# Mutating a nanobody against a DUF4873 protein

The surface this nanobody covers is a patch of β-strands, an adjoining loop and part of the N-terminal stretch of a DUF4873 domain-containing protein from Actinomycetes. All structures and effects here are computed rather than measured, with each outcome resting on how a model rates the predicted interface.

Target sequence: MIDIPTELVPAPDYSGPAVLDVPGAEVPVRVTLSGHLDPIDGRFHWYGRITADPGAELPDPGRGQVTLILPDGSAAAGRLQERDPWGNLRIVGVGAPPFAPEIR

Starting nanobody: QVQLVESGGGLVQAGGSLRLSCAASGSIYSIDYVGWYRQAPGKERELVAAIDSADGSTYYADSVKGRFTISRDNAKNTVYLQMNSLKPEDTAVYYCAADVWYPDKKYWGQGTQVTVSS

Predicted structure:
């Protein structure tokens, strides 16, 4: 019996500050990241939302690879997606994520 | 795979109200946000309202602020667009879309016609 909707989105694997490294700039940002092992291709897929720090601007998404760097120095390559209605960016990647994934 | 079904469109007189529904099924846990878009004949599809699946934050286009309200019923996996004070300029096919966390995918409904007569 569901009286109040259960939130279906689990807690992210990482939420906090990061640096978005794009050609020509390193942009301080905040991210929420999650991922999963895709049973179809056998690879880890990770993704998340990128929000600018106050007073910063997010770069426009390009065609190329970008790097997301976490405070502990861990980094991974990804691709920026189009902006959401609130102006944030989405990032996606395949392979080793920049965070320690929760095995599911 | 996310499937979306819109309903609630129809013919209404100016000043009237309609409520659109967008029922989602499939891999709904992957949805980042849901948006309502509209497309009038000869015009580009435009985003009119959106709701974030995680924290419920909303977005409205300037042309609908104060008249339209987007909301969500998580128990039914349905997003609503309450359209009040409708104007002939709101006449369009309205589409819901689910933007998912996975790359390169946005799932669209088939659309529902809203016609506002003067």
């Amino acid at each position: 019996m569901i009286d109040i909707p259960t939130e279906l989105v689990p807690a992210p694997d990482y939420s906090g500050p990061a640096v978005l490294d794009v050609p020509g700039a390193e942009v301080p940002v905040r991210v929420t990241l999650s991922g999963h092992l895709d049973p179809i291709d056998g690879r880890f897929h990770w993704y998340g939302r990128i929000t600018a720090d106050p007073g910063a601007e997010l770069p426009d998404p390009g065609r190329g690879q970008v790097t997301l760097i976490l405070p502990d120095g861990s980094a991974a390559a990804g691709r920026l997606q189009e902006r959401d209605p609130w102006g944030n960016l989405r990032i996606v990647g395949v392979g080793a994520p920049p965070f320690a994934p929760e095995i599911r | 795979q996310v499937q979306l079904v819109e309903s609630g469109g129809g013919l209404v007189q100016a000043g009237g109200s309609l409520r659109l529904s967008c029922a989602a099924s499939g891999s709904i846990y992957s949805i980042d946000y849901v948006g309502w878009y509209r497309q009038a004949p000869g015009k580009e599809r435009e985003l009119v309202a959106a709701i974030d699946s995680a924290d419920g934050s909303t977005y409205y286009a300037d042309s609908v602020k104060g008249r339209f309200t987007i909301s969500r019923d998580n128990a039914k996996n349905t997003v609503y667009l309450q359209m009040n004070s409708l104007k002939p300029e709101d006449t369009a096919v309205y589409y819901c879309a689910a933007d998912v966390w996975y790359p390169d995918k946005k799932y669209w409904g088939q659309g529902t016609q809203v016609t506002v007569s003067s």

The target's strands present His36, Tyr47, Arg49 and Arg90, and its loop presents Asp84, Pro85 and Trp86. Mutations are always in the binder, which is numbered sequentially rather than by an antibody scheme. Each mutant is made from, and compared with, the working design: the best so far, initially the starting nanobody.

## Val100→Trp and Trp101→Tyr

Q: What do Val100→Trp and Trp101→Tyr do in CDR3?

A: Predicted affinity falls. Binder position 100 keeps its backbone hydrogen bond to target Arg90. Tyr101 still lies against target Tyr47 and Gly48, but trades Arg49 for Arg90 as the binder shifts. The smaller ring may cover the strands less well, though either mutation could be responsible.

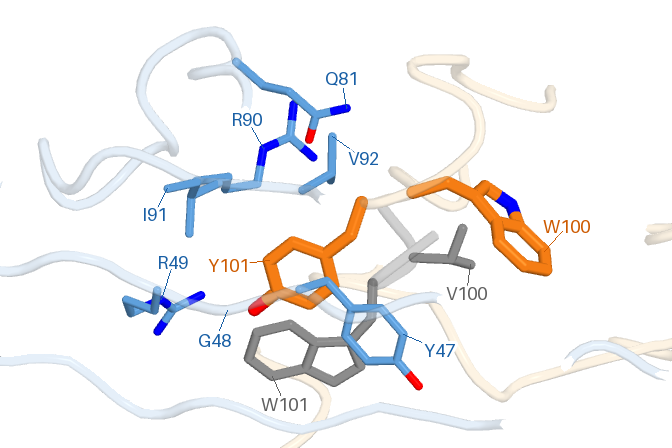
Trp101→Tyr and Val100→Trp, with old side chains gray, new ones orange and target residues, including Tyr47, Arg49 and Arg90, blue. The close-ups each come from a single predicted structure, whose polar contacts are dashed; only those that persist from model to model count as bonds in the text.

## Ala50→Gly and Ala54→Gly

Q: How does CDR2 respond to Ala50→Gly with Ala54→Gly?

A: The mutant scores far below the working design, and the model cannot place it confidently. Binder Ala50 rests against target Pro85 and Trp86, while Ala54 has no consistent partner. Glycine removes a methyl group and frees the backbone, so lost packing or added flexibility could be the cause.

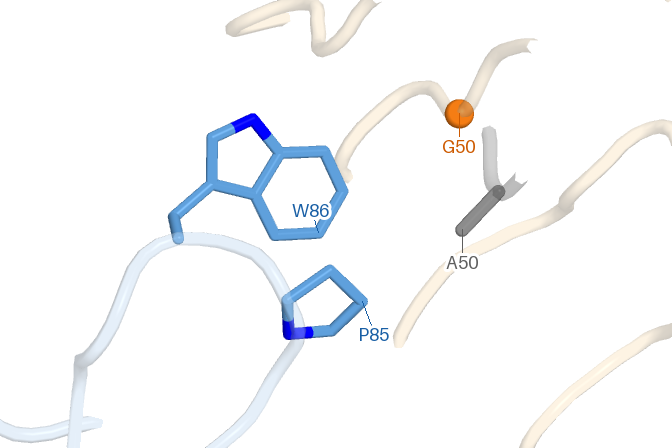
Ala50→Gly beside target Pro85 and Trp86.

## Tyr29→Gly

Q: What follows from Tyr29→Gly in CDR1?

A: Predicted affinity is about unchanged. The tyrosine only grazes target Leu8 and Val9; glycine makes no lasting contact, and the binder shifts. This ring apparently contributes little, so the working design stays as it is.

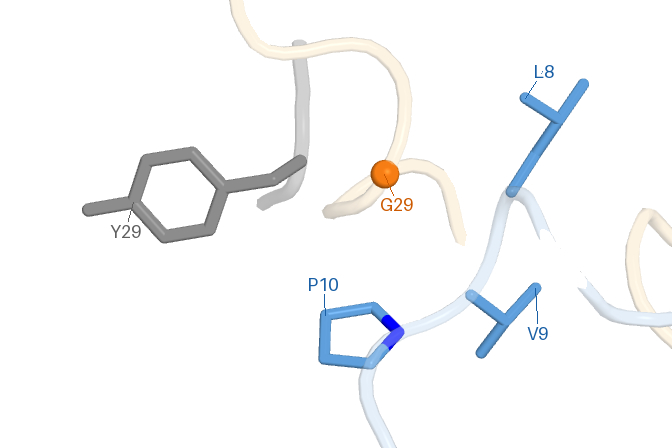
Tyr29→Gly near target Leu8, Val9 and Pro10.

## Tyr33→Trp

Q: How does Tyr33→Trp in CDR1 fare?

A: It scores above the working design and is carried forward. Both rings meet target Asp84, Pro85 and Trp86. With the partners unchanged, the gain probably comes from the broader indole covering more of this loop, where proline and tryptophan offer good surfaces for an aromatic ring.

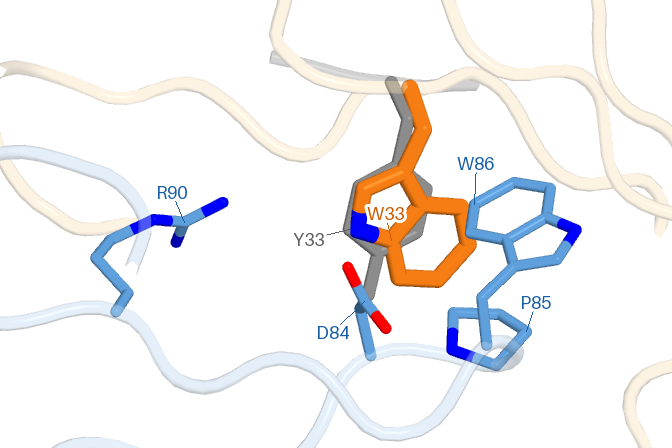
Tyr33→Trp with target Asp84, Pro85, Trp86 and Arg90.

## Trp33→Gln and Thr58→Phe

Q: What happens with Trp33→Gln in CDR1 and Thr58→Phe in CDR2?

A: Predicted affinity falls steeply, and no reliable complex emerges. Flexible, polar glutamine replaces the ring that covers target Asp84, Pro85 and Trp86. Phenylalanine adds bulk where the binder's backbone hydrogen-bonds to target Trp86. Losing the ring is a plausible cause, but this pair cannot establish it.

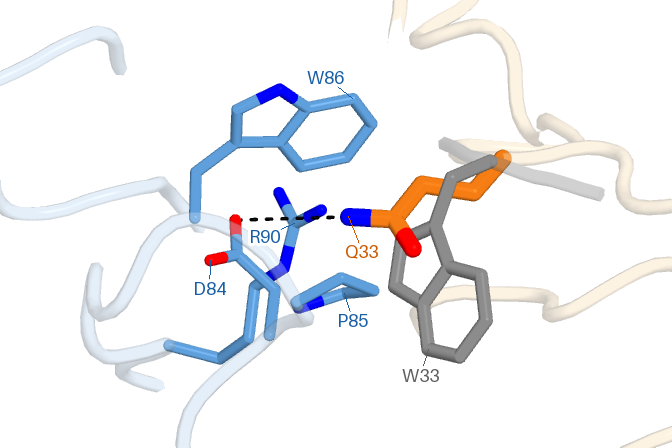
Trp33→Gln with target Asp84, Pro85, Trp86 and Arg90.

## Asp32→Glu

Q: What is the effect of Asp32→Glu in CDR1?

A: This mutant scores below the working design. Aspartate forms salt bridges with target Arg49 and Arg90; glutamate keeps the second but merely touches Arg49. The binder shifts, and its Tyr102 loses the hydrogen bond to target Asp38 and the contact with His45 that it has in the working design. One extra methylene seems to misplace the charge.

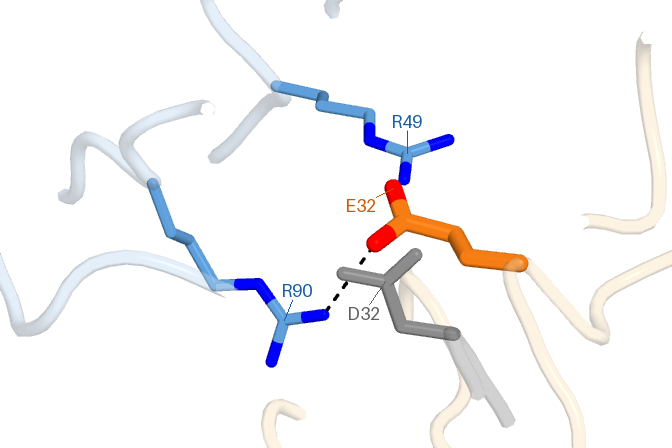
Asp32→Glu with target Arg49 and Arg90.

## Tyr29→Trp and Tyr102→Asn

Q: How do Tyr29→Trp in CDR1 and Tyr102→Asn in CDR3 perform together?

A: Predicted affinity falls. As the binder moves, position 29 exchanges target Ile4 and Pro10 for Leu8. Asn102 hydrogen-bonds to target His36 and Tyr47, but lacks the tyrosine's bond to Asp38 and its contact with His45. The new polar contacts may be poor compensation for a ring, although the two mutations are not separated here.

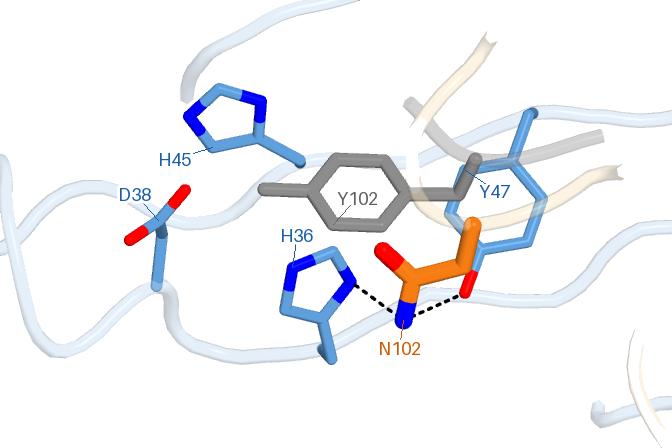
Tyr102→Asn among target His36, Asp38, His45 and Tyr47.

## Asp104→Glu

Q: What does Asp104→Glu do in CDR3?

A: It scores below the working design. Aspartate hydrogen-bonds to target Gln81 and forms a salt bridge with Arg90. Glutamate only rests against Gln81, and in the shifted complex binder Tyr102 loses its bond to target Asp38. Since the charge is unchanged, length is the likely problem.

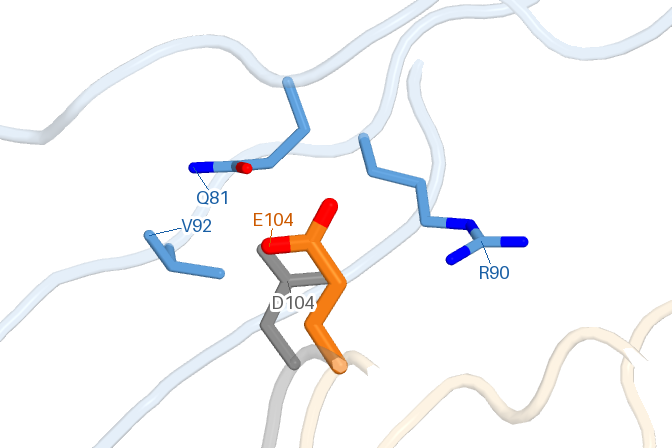
Asp104→Glu near target Gln81, Arg90 and Val92.

## Asp52→Ile and Val100→Thr

Q: What comes of Asp52→Ile in CDR2 with Val100→Thr in CDR3?

A: Predicted affinity rises, and both mutations join the working design. Isoleucine gives up the salt bridge to target Arg49 and lies against Arg49 and Trp86. Threonine keeps the backbone bond to target Arg90, while binder Ala50 loses touch with target Pro85. A hydrophobic group may suit the indole and arginine's aliphatic stem, but neither mutation can be credited alone.

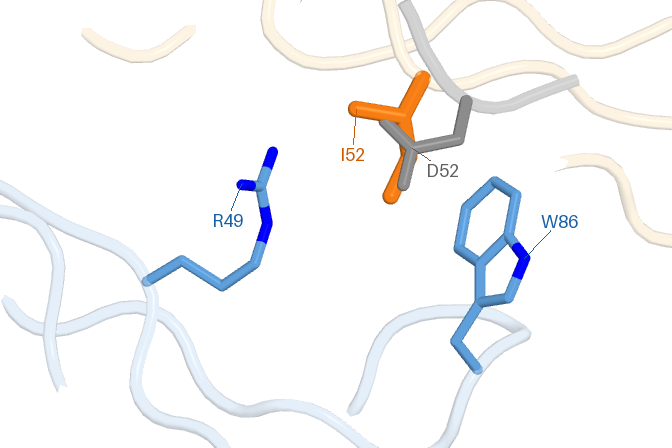
Asp52→Ile with target Arg49 and Trp86.

## Tyr59→Gly

Q: How does the design respond to Tyr59→Gly in CDR2?

A: The mutant scores far below the working design and has no dependable placement. The tyrosine lies across target Pro85 and Trp86, and glycine leaves no side chain to cover them. This single mutation suggests that a ring here helps anchor the binder on the loop.

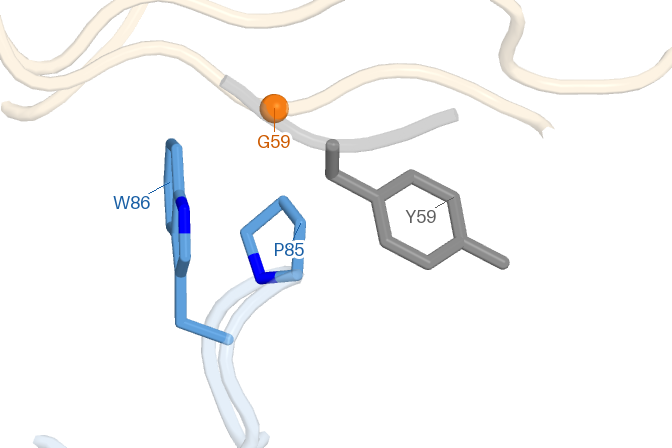
Tyr59→Gly beside target Pro85 and Trp86.

## Tyr29→Phe and Tyr59→His

Q: What is the result of Tyr29→Phe in CDR1 with Tyr59→His in CDR2?

A: The mutant scores about level with the working design and is not kept. Phe29 retains target Pro10 and adds Leu8. His59 still covers target Pro85 and Trp86, and gains a hydrogen bond to the Pro85 backbone. A smaller, more polar ring seems able to do tyrosine's job, at least in this pairing.

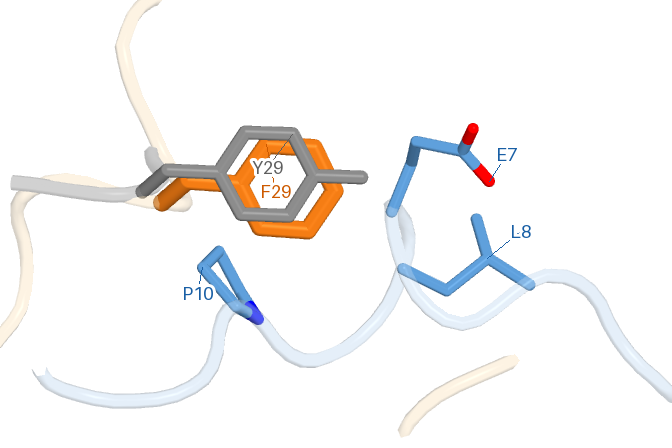
Tyr29→Phe near target Glu7, Leu8 and Pro10.

## Tyr29→Arg and Ile52→Val

Q: How do Tyr29→Arg in CDR1 and Ile52→Val in CDR2 fare?

A: Predicted affinity falls. Where tyrosine rests on target Pro10, arginine only brushes Glu7, Leu8 and Pro10. Valine, one carbon smaller than isoleucine, keeps target Trp86 but no longer reaches Arg49. Position 29 has tolerated other changes, which makes valine the likelier cause without proving it.

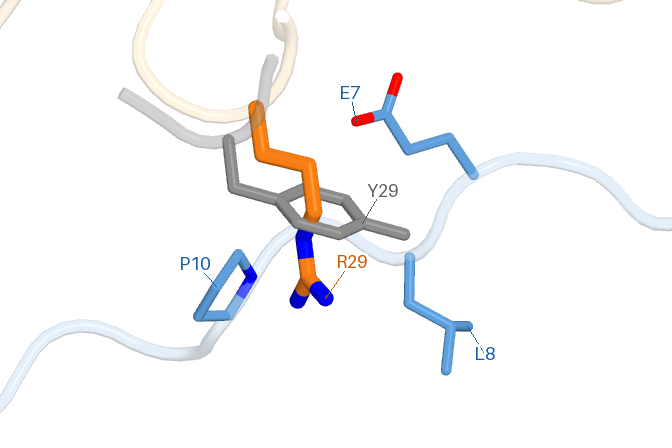
Tyr29→Arg near target Glu7, Leu8 and Pro10.

## Thr58→Ala

Q: What does Thr58→Ala do in CDR2?

A: Predicted affinity holds roughly steady, and the working design keeps threonine. Both residues hydrogen-bond to target Trp86 through their backbone, which probably explains why trimming the side chain matters so little.

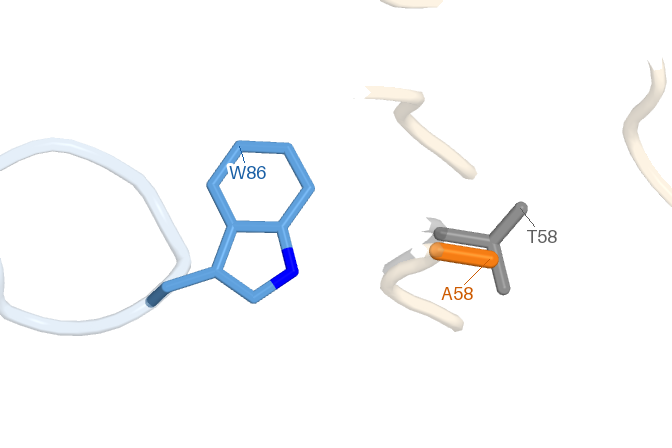
Thr58→Ala beside target Trp86.

## Tyr102→Asn

Q: What happens when Tyr102→Asn is made by itself in CDR3?

A: It scores far below the working design. Tyrosine lies against target His36, His45 and Tyr47 and hydrogen-bonds to Asp38, whereas asparagine now holds no persistent contact. Binder Asp104 also loses target Gln81 and its salt bridge to Arg90. Both mutants containing Asn102 fall, suggesting that the ring's reach and flat face help seat CDR3.

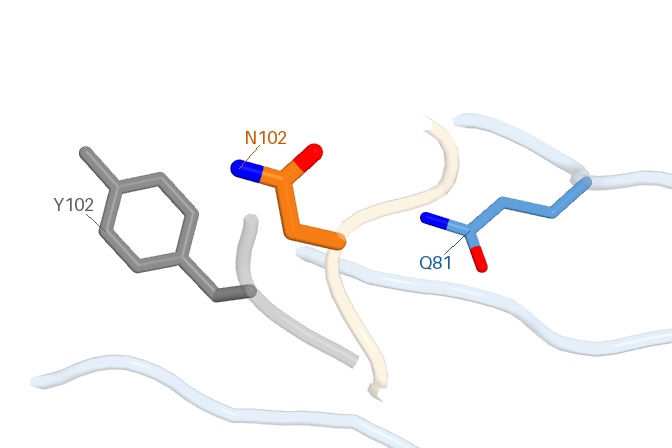
Tyr102→Asn, with the old binder laid onto the new pose and target Gln81 drawn.

## Ala50→Val

Q: What is the effect of Ala50→Val in CDR2?

A: Predicted affinity falls sharply, leaving the binder's position uncertain. Alanine sits against target Trp86, and branched valine may be too bulky for that space. The earlier mutant with glycine here also fell, alongside a second mutation, so a single methyl group may be the closest fit.

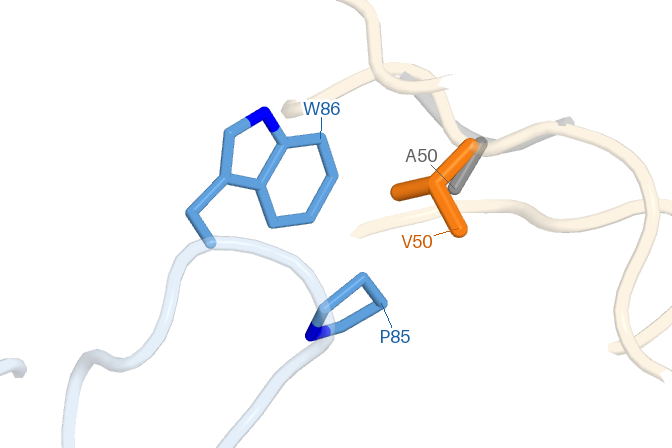
Ala50→Val, with the mutant laid onto the earlier design's pose, beside target Pro85 and Trp86.

## Ile51→Trp and Thr100→Gln

Q: How do Ile51→Trp in CDR2 and Thr100→Gln in CDR3 perform?

A: The pair scores far below the working design, with no convincing arrangement of the two proteins. Binder Ile51 only skims target Trp86, and Thr100 bonds to target Arg90 through its backbone. These contacts do not explain so large a loss; either bigger side chain might disturb the nanobody's own shape.

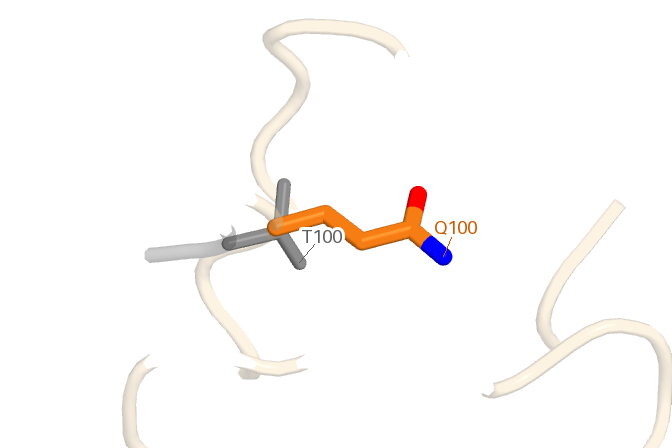
Thr100→Gln, with no target residue close enough to be drawn.

## Trp33→Tyr

Q: What follows from Trp33→Tyr, which restores the starting residue in CDR1?

A: Predicted affinity falls a long way. Tyrosine keeps target Pro85 and Trp86 and even adds Asp84, while binder Tyr29 loses target Pro10. Those contacts hardly account for the size of the drop. Still, tryptophan outscores tyrosine in two backgrounds, consistent with the larger ring fitting this loop more fully.

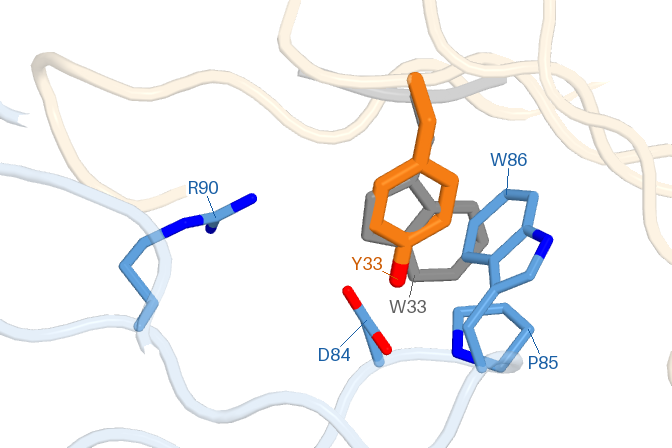
Trp33→Tyr with target Asp84, Pro85, Trp86 and Arg90.

## Asp104→Ser

Q: How does Asp104→Ser in CDR3 fare?

A: It scores above the working design and is adopted. Serine keeps the packing and hydrogen bond with target Gln81, and replaces the Arg90 salt bridge with a hydrogen bond. The binder shifts, its Ala54 gaining a backbone bond to target Thr6 and its Tyr29 leaving Pro10. Given the fall with glutamate, a short polar side chain seems to matter more here than charge.

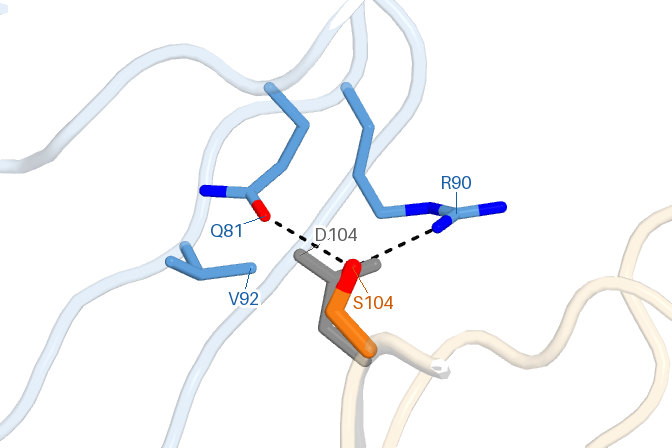
Asp104→Ser near target Gln81, Arg90 and Val92.

## Ile31→Met and Ser53→Phe

Q: What do Ile31→Met in CDR1 and Ser53→Phe in CDR2 do?

A: Predicted affinity stays about the same, and neither is kept. Position 31 loses its faint contact with target Met1, and position 53 goes from grazing target Ile2, Asp3 and Ile4 to grazing Val9. The binder shifts, losing the bonds from its Ala54 to target Thr6 and its Ser104 to target Gln81. Those bonds may be dispensable, or their loss offset.

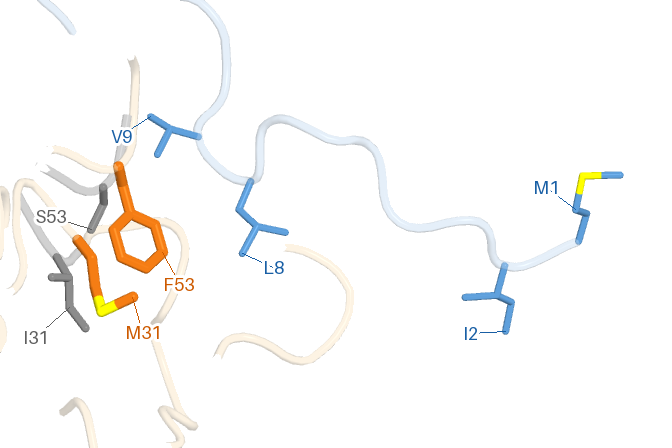
Ser53→Phe and Ile31→Met with target Met1, Ile2, Leu8 and Val9.

## The resulting design

The best design carries Tyr33→Trp, Asp52→Ile, Val100→Thr and Asp104→Ser. It scores far above the starting nanobody, and its interface is predicted with confidence.

Final sequence: QVQLVESGGGLVQAGGSLRLSCAASGSIYSIDWVGWYRQAPGKERELVAAIISADGSTYYADSVKGRFTISRDNAKNTVYLQMNSLKPEDTAVYYCAADTWYPSKKYWGQGTQVTVSS

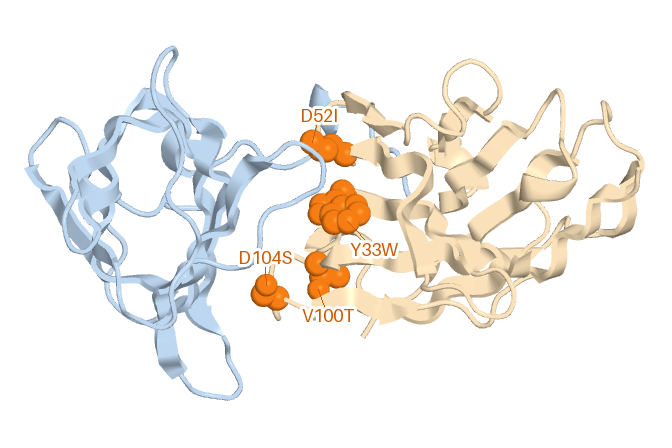
The whole final complex, with the target pale blue, the binder pale orange and side chains that differ from the start as orange spheres.

## What this target wants from a binder

Around the target's Pro85 and Trp86, the predictions favor close aromatic and hydrophobic packing: tryptophan at binder position 33, a ring at 59 and a small alanine at 50. Isoleucine at 52, adopted together with Thr100, spans target Trp86 and Arg49.

On the strands, they favor aspartate at binder position 32 to pair with target Arg49 and Arg90, and tyrosine at 102 to reach target His36, Asp38, His45 and Tyr47. Binder Trp101 covers target Tyr47 through Arg49, and Asp99 pairs with target Arg90, though neither is tested alone. Position 104 does best with a short, neutral hydrogen-bonding side chain.

Binder positions 58 and 100 contribute backbone bonds. The target's N-terminal stretch meets CDR1, CDR2 and the framework in the final model, but nearby positions 29, 31 and 53 show no clear preference. The predictions argue against lengthening the acids at 32 and 104, enlarging Ala50, shrinking Trp33 or removing the rings at 59 and 102.